# Fitting an antibody to a DUF6916 protein

The surface this antibody covers is a patchwork of strands and loops, where aromatic rings and leucines lie beside histidines, a glutamine and a lysine. It belongs to a DUF6916 domain-containing protein from Rhodospirillales.

Target sequence: MTHPPSHALTLADLAAGHFEPLVNQVFRVRWPKTSEDLVLESVKIGPQDGYPGSARQPFSLIFNGTTPGLLLHQHIHPLDHDDLGRQEVFLVPIGQNADGTFRYQASFN

Starting antibody Fv: VH: QITLKESGPTLVKPTQTLTLTCTFSGFSEPPERVSISWIRQPPGKALEWLALIYGKERKHNNPSLKSRLTVTKDTSKNQVVLTMTNMDPVDTATYYCARIGFLGYFDYWGQGTLVTVSS VL: DIQMTQSPSSLSTSVGDRVTITCRASQGSKLGLAWYQQKPGKAPKLLIYEDDVLQSGVASRFSGSGSGTDFTFTISSLQPEDVATYFCQQSLGIQTTFGQGTKLEIK

In silico complex, binder last:
């Protein structure tokens, strides 16, 4: 299945297939002074029990931060990637890795 | 409408365990998504961060206090509880709970409670 | 750990004067600096975050600037209600360090 153009997509149009080819790539979070790079670890497909009329199957993304000790608290964060452009994504920190970086989940329902 | 309020004893004896409760309300997020830190201020001195709890049970303590600190959250009661063991007179301070914002700043604070440690 | 050195420790000046307080971090970070106001007997109040972004509801006479390890907090025209202790805070996500504070008084 072909990957749609990244600049035309809204958050509602995103599907797991847009992210699966981007595993291991860097997504950039940039606020005026705060910055962090996130590496997409995996795409997890959600339960197939979505209700009728749903526009997409649920999925979630797992990201790893790259700066030890830097925790992006739960919020809508801007994620930039060259293929997808800027997306406003709700990130939830889900743990700290052995090297001190943090792990995050973004859920798409 | 957003509030945080600290409650607990105002006087403890050396070696005793302090238990403080932070009750929060009025946030638009569900309680499991409200991130809370405990911060203390000895009289006339700088603020010192003690502990962070976020999500349902994810927590980090100030490493300089080692294992003296335990922090827990009860989402059904909108409460965060700090336990600090082996209290000493140097632990006399005003204890605050505060909401931590997404970039590491504290945008809502309780009014604080003074805890005096003496015999 | 980051150490925050704040100066001056106290300052006495007149209504209408420009006030400048500095904060120096022992090392830079990828996180911004915040400034707080604490009035006697009260909890701190966030004024500025991300070095220079004014918190909602905070008067425009307050501002922040700086980069790297050197940061400045400014009150453009001191008002009577600004009597307080001011302090900076630098965060590394979970590890938070506060400056010792600057006590501001009016002559």
């Amino acid at each position: 299945m072909t990957h749609p153009p990244s600049h035309a997509l809204t958050l509602a149009d995103l599907a797991a297939g847009h992210f699966e080819p981007l595993v291991n790539q860097v997504f950039r979070v940039r606020w005026p002074k705060t910055s962090e790079d996130l590496v997409l670890e995996s795409v997890k497909i959600g339960p197939q029990d979505g209700y009728p009329g749903s526009a997409r199957q649920p999925f979630s993304l797992i990201f790893n931060g790259t700066t030890p000790g830097l925790l992006l608290h739960q919020h809508i964060h801007p994620l930039d990637h060259d293929d997808l452009g800027r997306q406003e994504v709700f990130l939830v920190p889900i743990g700290q890795n052995a090297d001190g970086t943090f792990r995050y989940q973004a859920s798409f329902n | 409408q957003i509030t945080l309020k600290e409650s607990g004893p105002t006087l403890v004896k050396p070696t005793q365990t302090l238990t403080l409760t932070c009750t929060f309300s009025g946030f638009s997020e569900p309680p499991e998504r409200v991130s809370i830190s405990w911060i203390r201020q000895p009289p006339g001195k700088a603020l010192e961060w003690l502990a962070l709890i976020y999500g349902k049970e994810r927590k980090h303590n100030n490493p300089s206090l080692k294992s003296r600190l335990t922090v827990t959250k009860d989402t059904s009661k909108n409460q965060v509880v700090l336990t600090m063991t082996n209290m000493d007179p140097v632990d006399t301070a005003t204890y605050y709970c505060a909401r931590i914002g997404f970039l590491g700043y504290f945008d809502y604070w309780g009014q604080g409670t003074l805890v005096t440690v003496s015999s | 750990d980051i150490q925050m050195t704040q100066s001056p420790s106290s300052l006495s000046t007149s209504v209408g004067d420009r006030v400048t307080i500095t904060c120096r971090a022992s090392q830079g970070s990828k996180l911004g600096l915040a400034w707080y106001q604490q009035k006697p007997g009260k909890a701190p109040k966030l004024l500025i975050y991300e070095d220079d972004v004014l918190q909602s509801g905070v008067a425009s006479r307050f501002s922040g600037s700086g980069s790297g390890t050197d940061f400045t907090f400014t009150i453009s025209s001191l008002q009577p209600e600004d009597v307080a202790t001011y302090f900076c805070q630098q965060s590394l996500g979970i590890q938070t360090t506060f400056g010792q504070g600057t006590k501001l008084e009016i002559k």

Numbering runs sequentially along each chain. All structures and outcomes here are model predictions, and none has been checked by experiment. Each step is compared with the incumbent, the best design so far, and its substitutions carry forward only if the variant takes that place.

## The CDR-L1 edge and the heavy-chain loops

Q: What does light-chain K30Y do to binding?

A: It leaves predicted binding about unchanged. The CDR-L1 lysine rests against target T67 and L70, whereas tyrosine only grazes target K33 and T34. The starting design remains the incumbent.

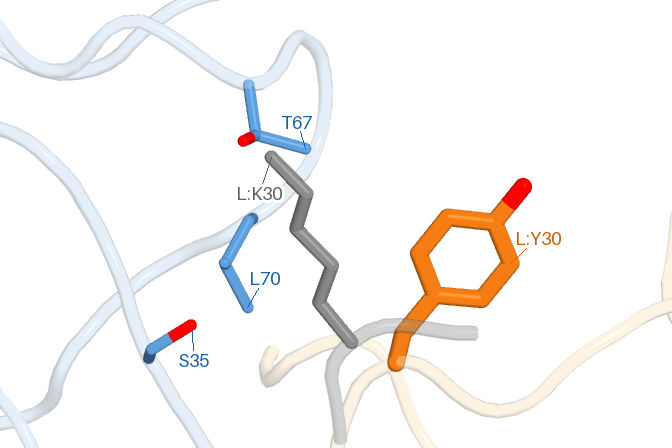
Light-chain K30Y, with the old side chain in gray, the new one in orange, and target S35, T67 and L70 in blue. These views use one predicted model apiece and draw its polar contacts as dashes; a bond that most other predictions lack is treated as absent in the text.

Q: What is the expected effect of heavy-chain F102Y?

A: It is expected to enhance binding, and this variant becomes the incumbent. Both CDR-H3 residues lie against target W31 and H75 and share a backbone hydrogen bond with target H73. Tyrosine also reaches target H77, suggesting that a polar tip suits this histidine-rich patch.

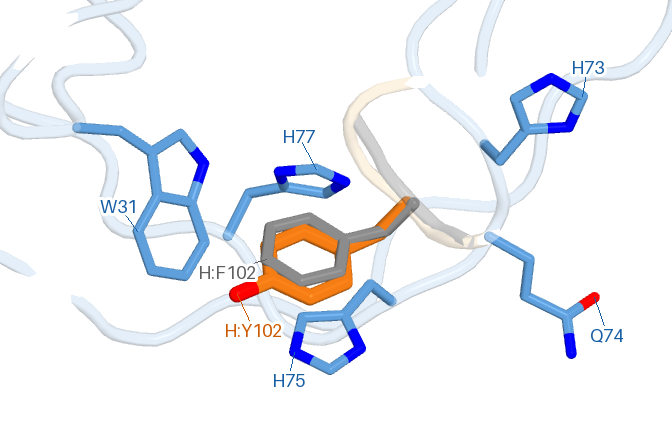
Heavy-chain F102Y beside target W31, H73, H75 and H77.

Q: Is the heavy-chain L103N variant a stronger or weaker binder than the incumbent?

A: Weaker, by prediction. Leucine nestles against target W31 and T34, while asparagine leaves the tryptophan and merely brushes target T34 and H73. A small amide probably replaces leucine's branched, nonpolar surface poorly.

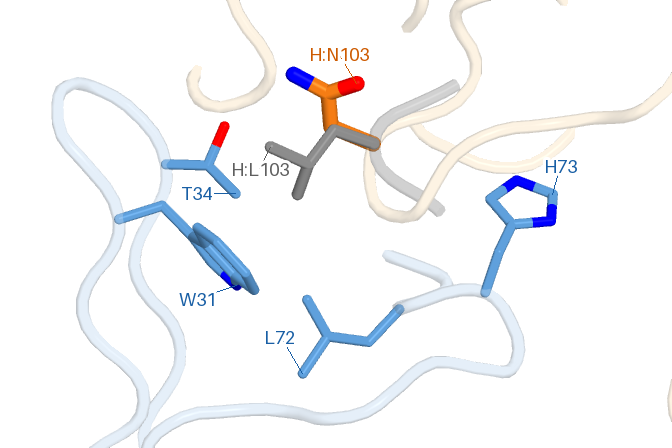
Heavy-chain L103N with target W31, T34 and H73.

Q: Can I order heavy-chain R58I + Y102F without worrying about losing binding?

A: No, predicted binding drops. In CDR-H2, arginine hydrogen-bonds to the backbone of target I94, which isoleucine's side chain cannot do. The return to phenylalanine also gives up target H77, so either substitution could be responsible.

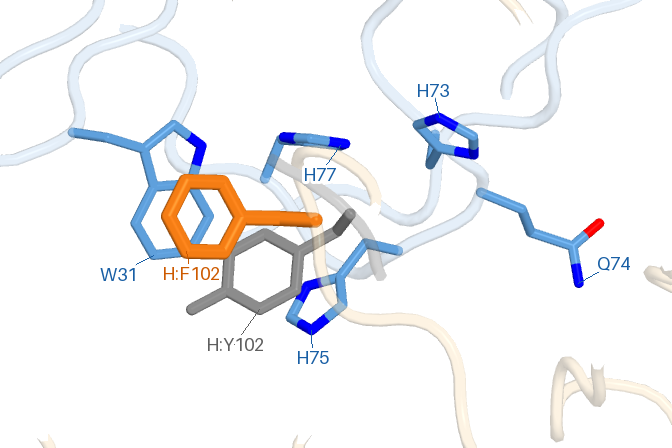
Heavy-chain Y102F with target W31, H75 and H77.

Q: Is the heavy-chain R33K + R58K variant worse at binding than the incumbent?

A: Yes, far worse in the model. Heavy-chain K33 still meets target Q74 and F90, but heavy-chain K58 loses the hydrogen bond to target I94 and contact with target G95. Keeping the positive charges appears insufficient, though the two effects cannot be separated.

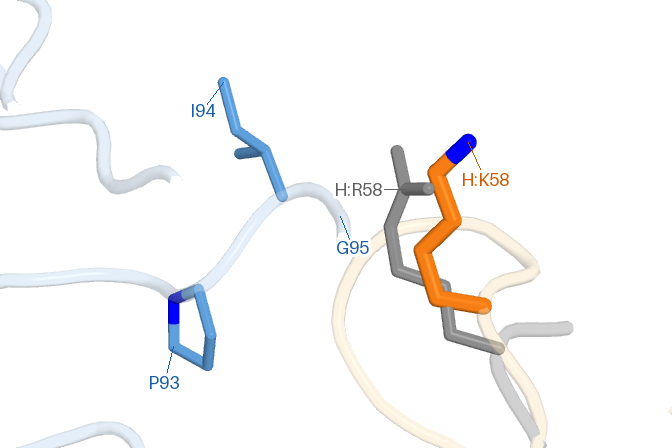
Heavy-chain R58K near target P93, I94 and G95.

## Around target W31, K33 and T34

Q: What does light-chain K30H + E50D do to binding?

A: It greatly impairs predicted binding. Histidine loses lysine's backbone-mediated hydrogen bond to target T34 and most of its packing. In CDR-L2, the shorter aspartate holds on to target K33 but also loses a hydrogen bond to target T34.

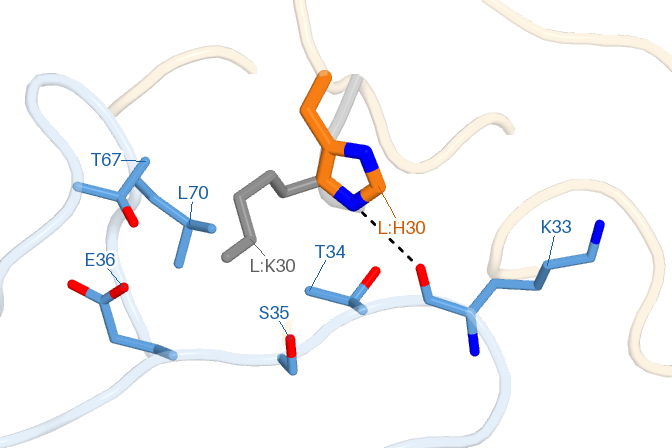
Light-chain K30H with target T34, T67 and L70.

Q: What effect should we expect from heavy-chain L103M?

A: It is expected to diminish binding sharply. Methionine touches target W31 and T34 just as leucine does, so the local contacts do not explain the drop. Elsewhere, heavy-chain L52, Y54 and H60 lose contacts.

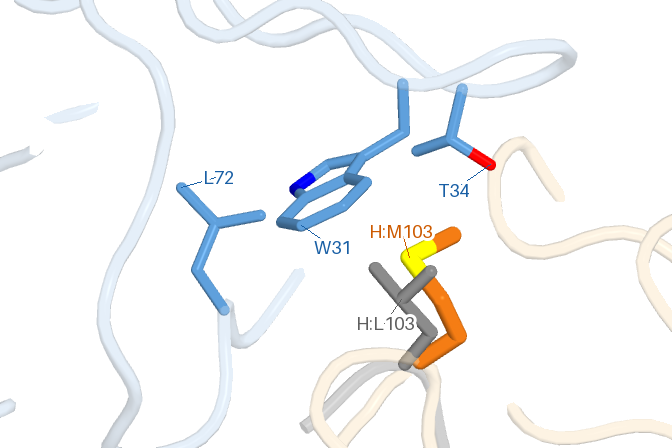
Heavy-chain L103M beside target W31, T34 and L72.

Q: Does light-chain E50Y + D52E make a stronger or weaker binder than the incumbent?

A: A weaker one, as modelled. Tyrosine keeps the hydrogen bonds and adds packing against target W31 and P32, while the new glutamate preserves the salt bridge to target K33. The cost may lie in the lost negative charge, or in heavy-chain L103 and light-chain L31 parting from target T34.

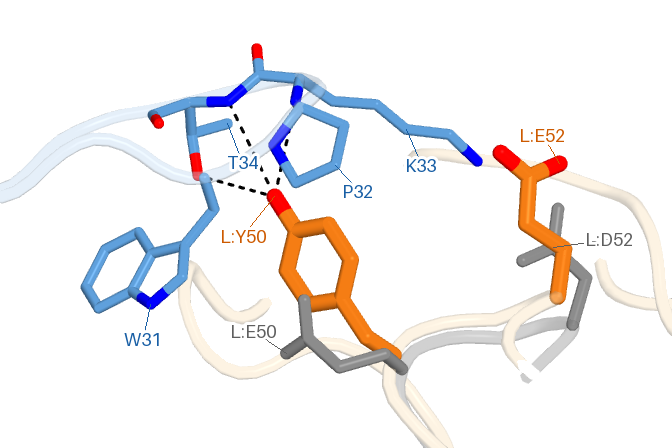
Light-chain E50Y + D52E with target W31, P32, K33 and T34.

Q: Can I make light-chain E50M without sacrificing binding?

A: No, computed binding falls steeply. Methionine lies against target W31 and P32 but forfeits glutamate's hydrogen bonds to target K33 and T34. Taken with the aspartate and tyrosine variants, this suggests that the site favors glutamate's combination of charge and reach.

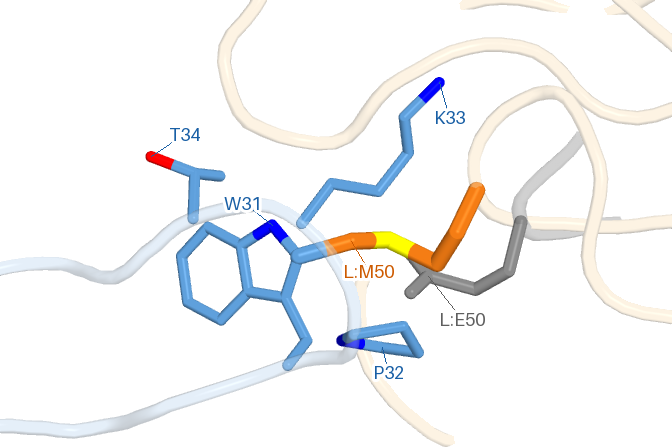
Light-chain E50M near target W31, P32, K33 and T34.

## The histidine patch and its flanking loop

Q: Does the heavy-chain Y102Q variant bind worse than the incumbent?

A: No, they are predicted to be comparable, and tyrosine stays. In a shifted pose, glutamine retains tyrosine's partners, including target H77, and adds hydrogen bonds to target H75 and the backbone of target I76. An aromatic ring therefore seems optional here.

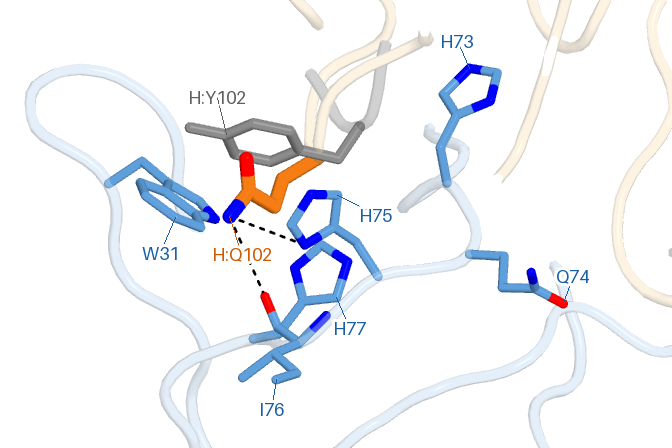
Heavy-chain Y102Q with target W31, H75, I76 and H77.

Q: How does light-chain K30R + G93V affect binding?

A: It impairs modelled binding. Arginine keeps only target L70 among lysine's partners. In CDR-L3, valine loses the hydrogen bond that glycine's backbone makes to target H73, perhaps because branching restricts the loop. Neither substitution is tested alone.

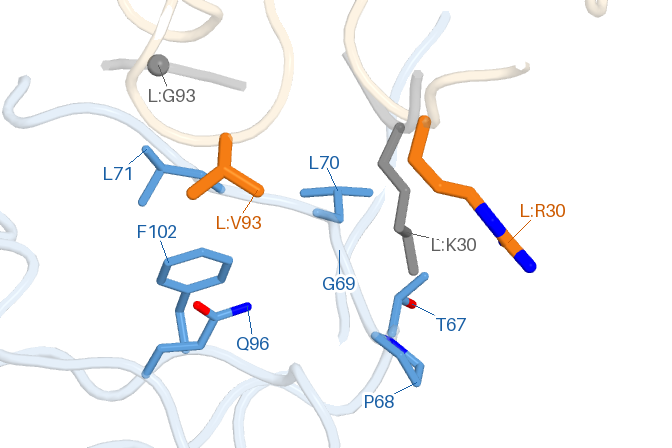
Light-chain K30R + G93V near target T67, G69 and L70, with the old binder overlaid on the new pose.

Q: What is the expected effect of heavy-chain R58K + light-chain L92Y?

A: It is expected to diminish binding. Lysine keeps arginine's packing but not its hydrogen bond to target I94. Tyrosine only skims target T67 through G69, whereas leucine fits against target G69 and L70 and pairs backbones with target L71. Both losses may contribute.

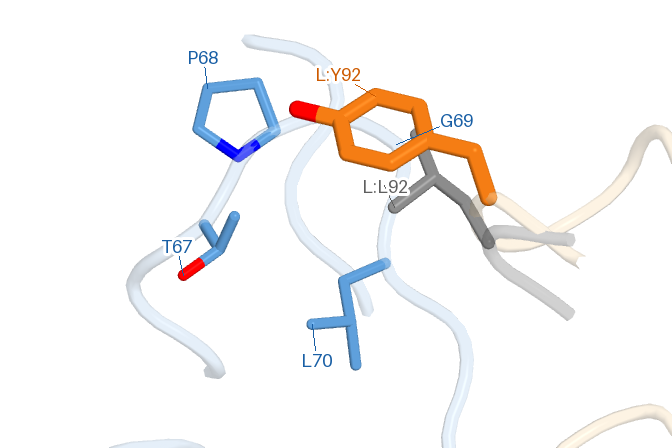
Light-chain L92Y beside target T67, P68, G69 and L70.

Q: Is the heavy-chain E29L variant stronger or weaker than the incumbent?

A: Neither, as predicted binding is about on par. This CDR-H1 glutamate has no lasting target contact, and leucine scarcely reaches target Q74. The position looks peripheral, and glutamate stays.

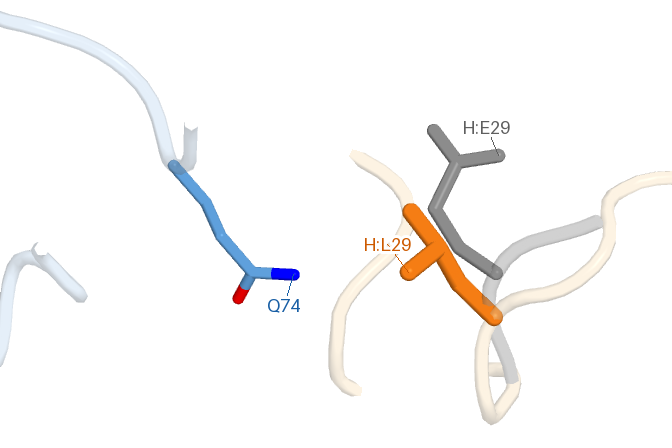
Heavy-chain E29L with target Q74.

Q: Can I order light-chain I94F without risking a loss of binding?

A: By prediction, yes: binding should improve, and this variant becomes the incumbent. Phenylalanine keeps isoleucine's contacts with target L71 and F102 and adds target P93, plausibly covering this hydrophobic patch more fully. The pose also shifts, trading some packing for hydrogen bonds from heavy-chain S35 to target Q74 and heavy-chain Y54 to target H73.

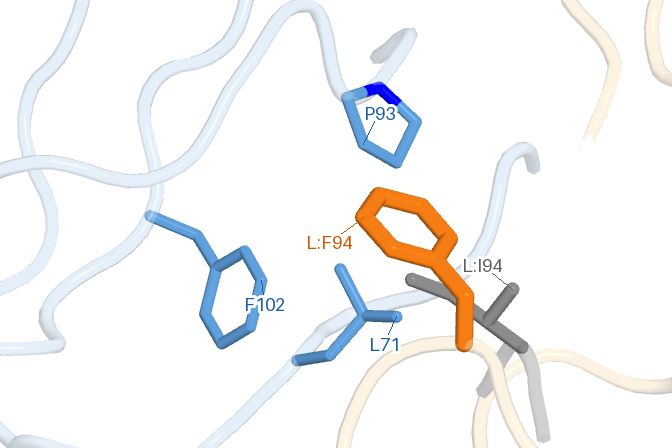
Light-chain I94F with target L71, P93 and F102, the old binder superimposed on the new pose.

## The rim formed by CDR-L1 and CDR-L2

Q: Is the light-chain K30H variant worse at binding than the incumbent?

A: No, the model finds them comparable, so lysine stays. Histidine keeps the contact with target L70 and adds target T67. This hints that light-chain E50D drove the loss when the two were paired, although the incumbent has since changed.

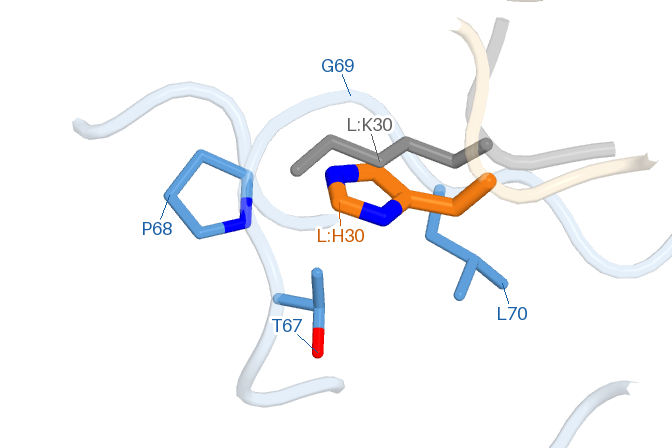
Light-chain K30H beside target T67, P68, G69 and L70.

Q: What does light-chain K30P + L31N do to binding?

A: It enhances predicted binding, and both substitutions join the incumbent. Proline touches target G69 as well as lysine's partner, target L70. Asparagine exchanges leucine's packing against target L70 for a hydrogen bond to the backbone of target L71. Proline may steady the loop for that bond, but the credit belongs to the pair.

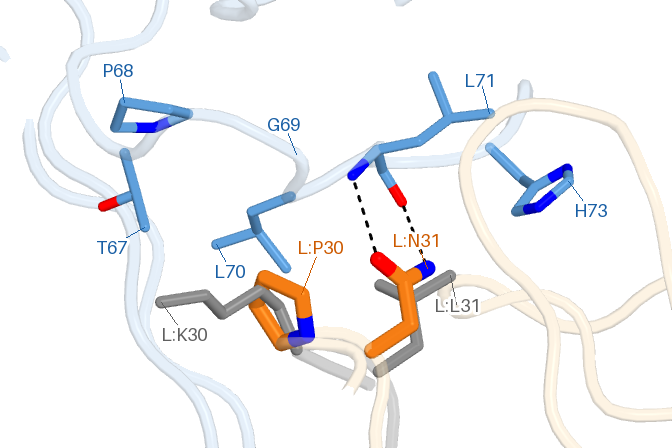
Light-chain K30P + L31N with target G69, L70 and L71.

Q: What should we expect from heavy-chain R58K + light-chain V53I?

A: Essentially no effect on binding is expected, and the incumbent stands. Lysine touches target V92 instead of I94, and isoleucine keeps target P32 but loses target K33. Heavy-chain R58 already lacks its hydrogen bond in this pose, which may make it easier to replace.

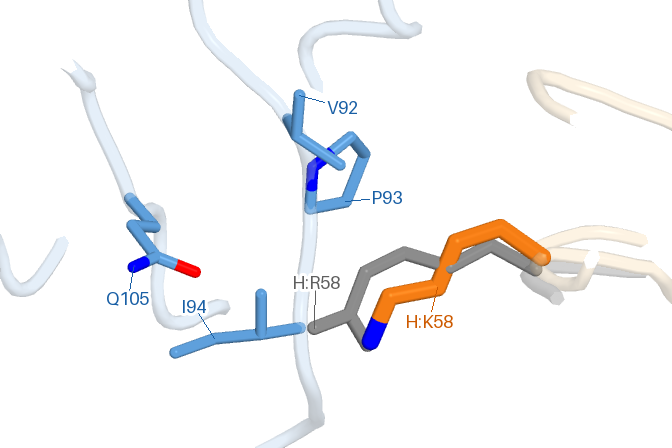
Heavy-chain R58K near target V92, P93 and I94.

Q: Is the light-chain D52Y variant a stronger or weaker binder than the incumbent?

A: Neither, according to the model, so aspartate stays. Tyrosine still leans on target K33 but cannot form the salt bridge. Light-chain D51 takes that bridge over, which probably compensates.

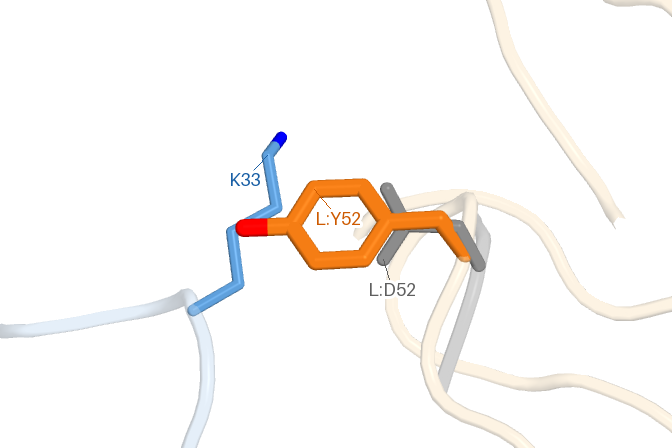
Light-chain D52Y beside target K33.

## The whole interface

The best design carries heavy-chain F102Y and light-chain K30P + L31N + I94F. It is predicted to bind far better than the start, with a confidently modelled interface.

Final sequence: VH: QITLKESGPTLVKPTQTLTLTCTFSGFSEPPERVSISWIRQPPGKALEWLALIYGKERKHNNPSLKSRLTVTKDTSKNQVVLTMTNMDPVDTATYYCARIGYLGYFDYWGQGTLVTVSS VL: DIQMTQSPSSLSTSVGDRVTITCRASQGSPNGLAWYQQKPGKAPKLLIYEDDVLQSGVASRFSGSGSGTDFTFTISSLQPEDVATYFCQQSLGFQTTFGQGTKLEIK

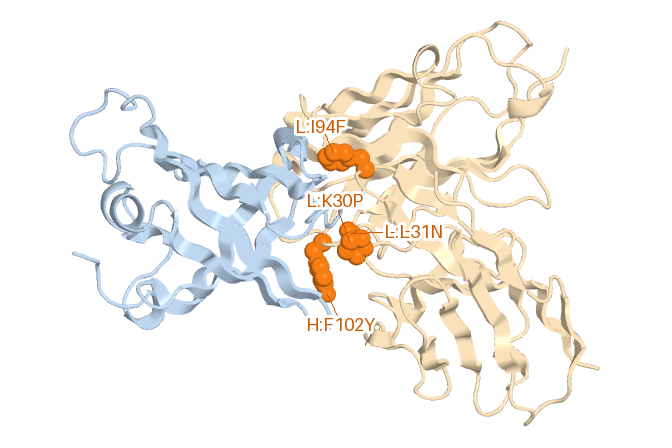
The final complex, with the target in pale blue, the binder in pale orange and side chains that differ from the start as orange spheres.

Against target W31 and the nearby histidines, the predictions favor a polar-tipped side chain at heavy-chain 102, either tyrosine or glutamine, although the target H77 contact does not persist in the final model. Heavy-chain 103 does best as leucine, with asparagine and especially methionine to be avoided.

The patch of target L71, P93 and F102 favors phenylalanine over isoleucine at light-chain 94, and the stretch from target G69 to L71 favors light-chain P30 and N31 together. Around target K33 and T34, the predictions favor light-chain E50 for hydrogen bonding, probably helped by a nearby acid for the salt bridge. Heavy-chain S35 and Y54 supply hydroxyls for target Q74 and H73, though neither is varied here.

Heavy-chain 29 and light-chain 52 appear to offer some freedom. The predictions argue against replacing light-chain E50 and, on the weaker evidence of paired substitutions, against enlarging light-chain L92 or G93 or turning both heavy-chain R33 and R58 into lysine.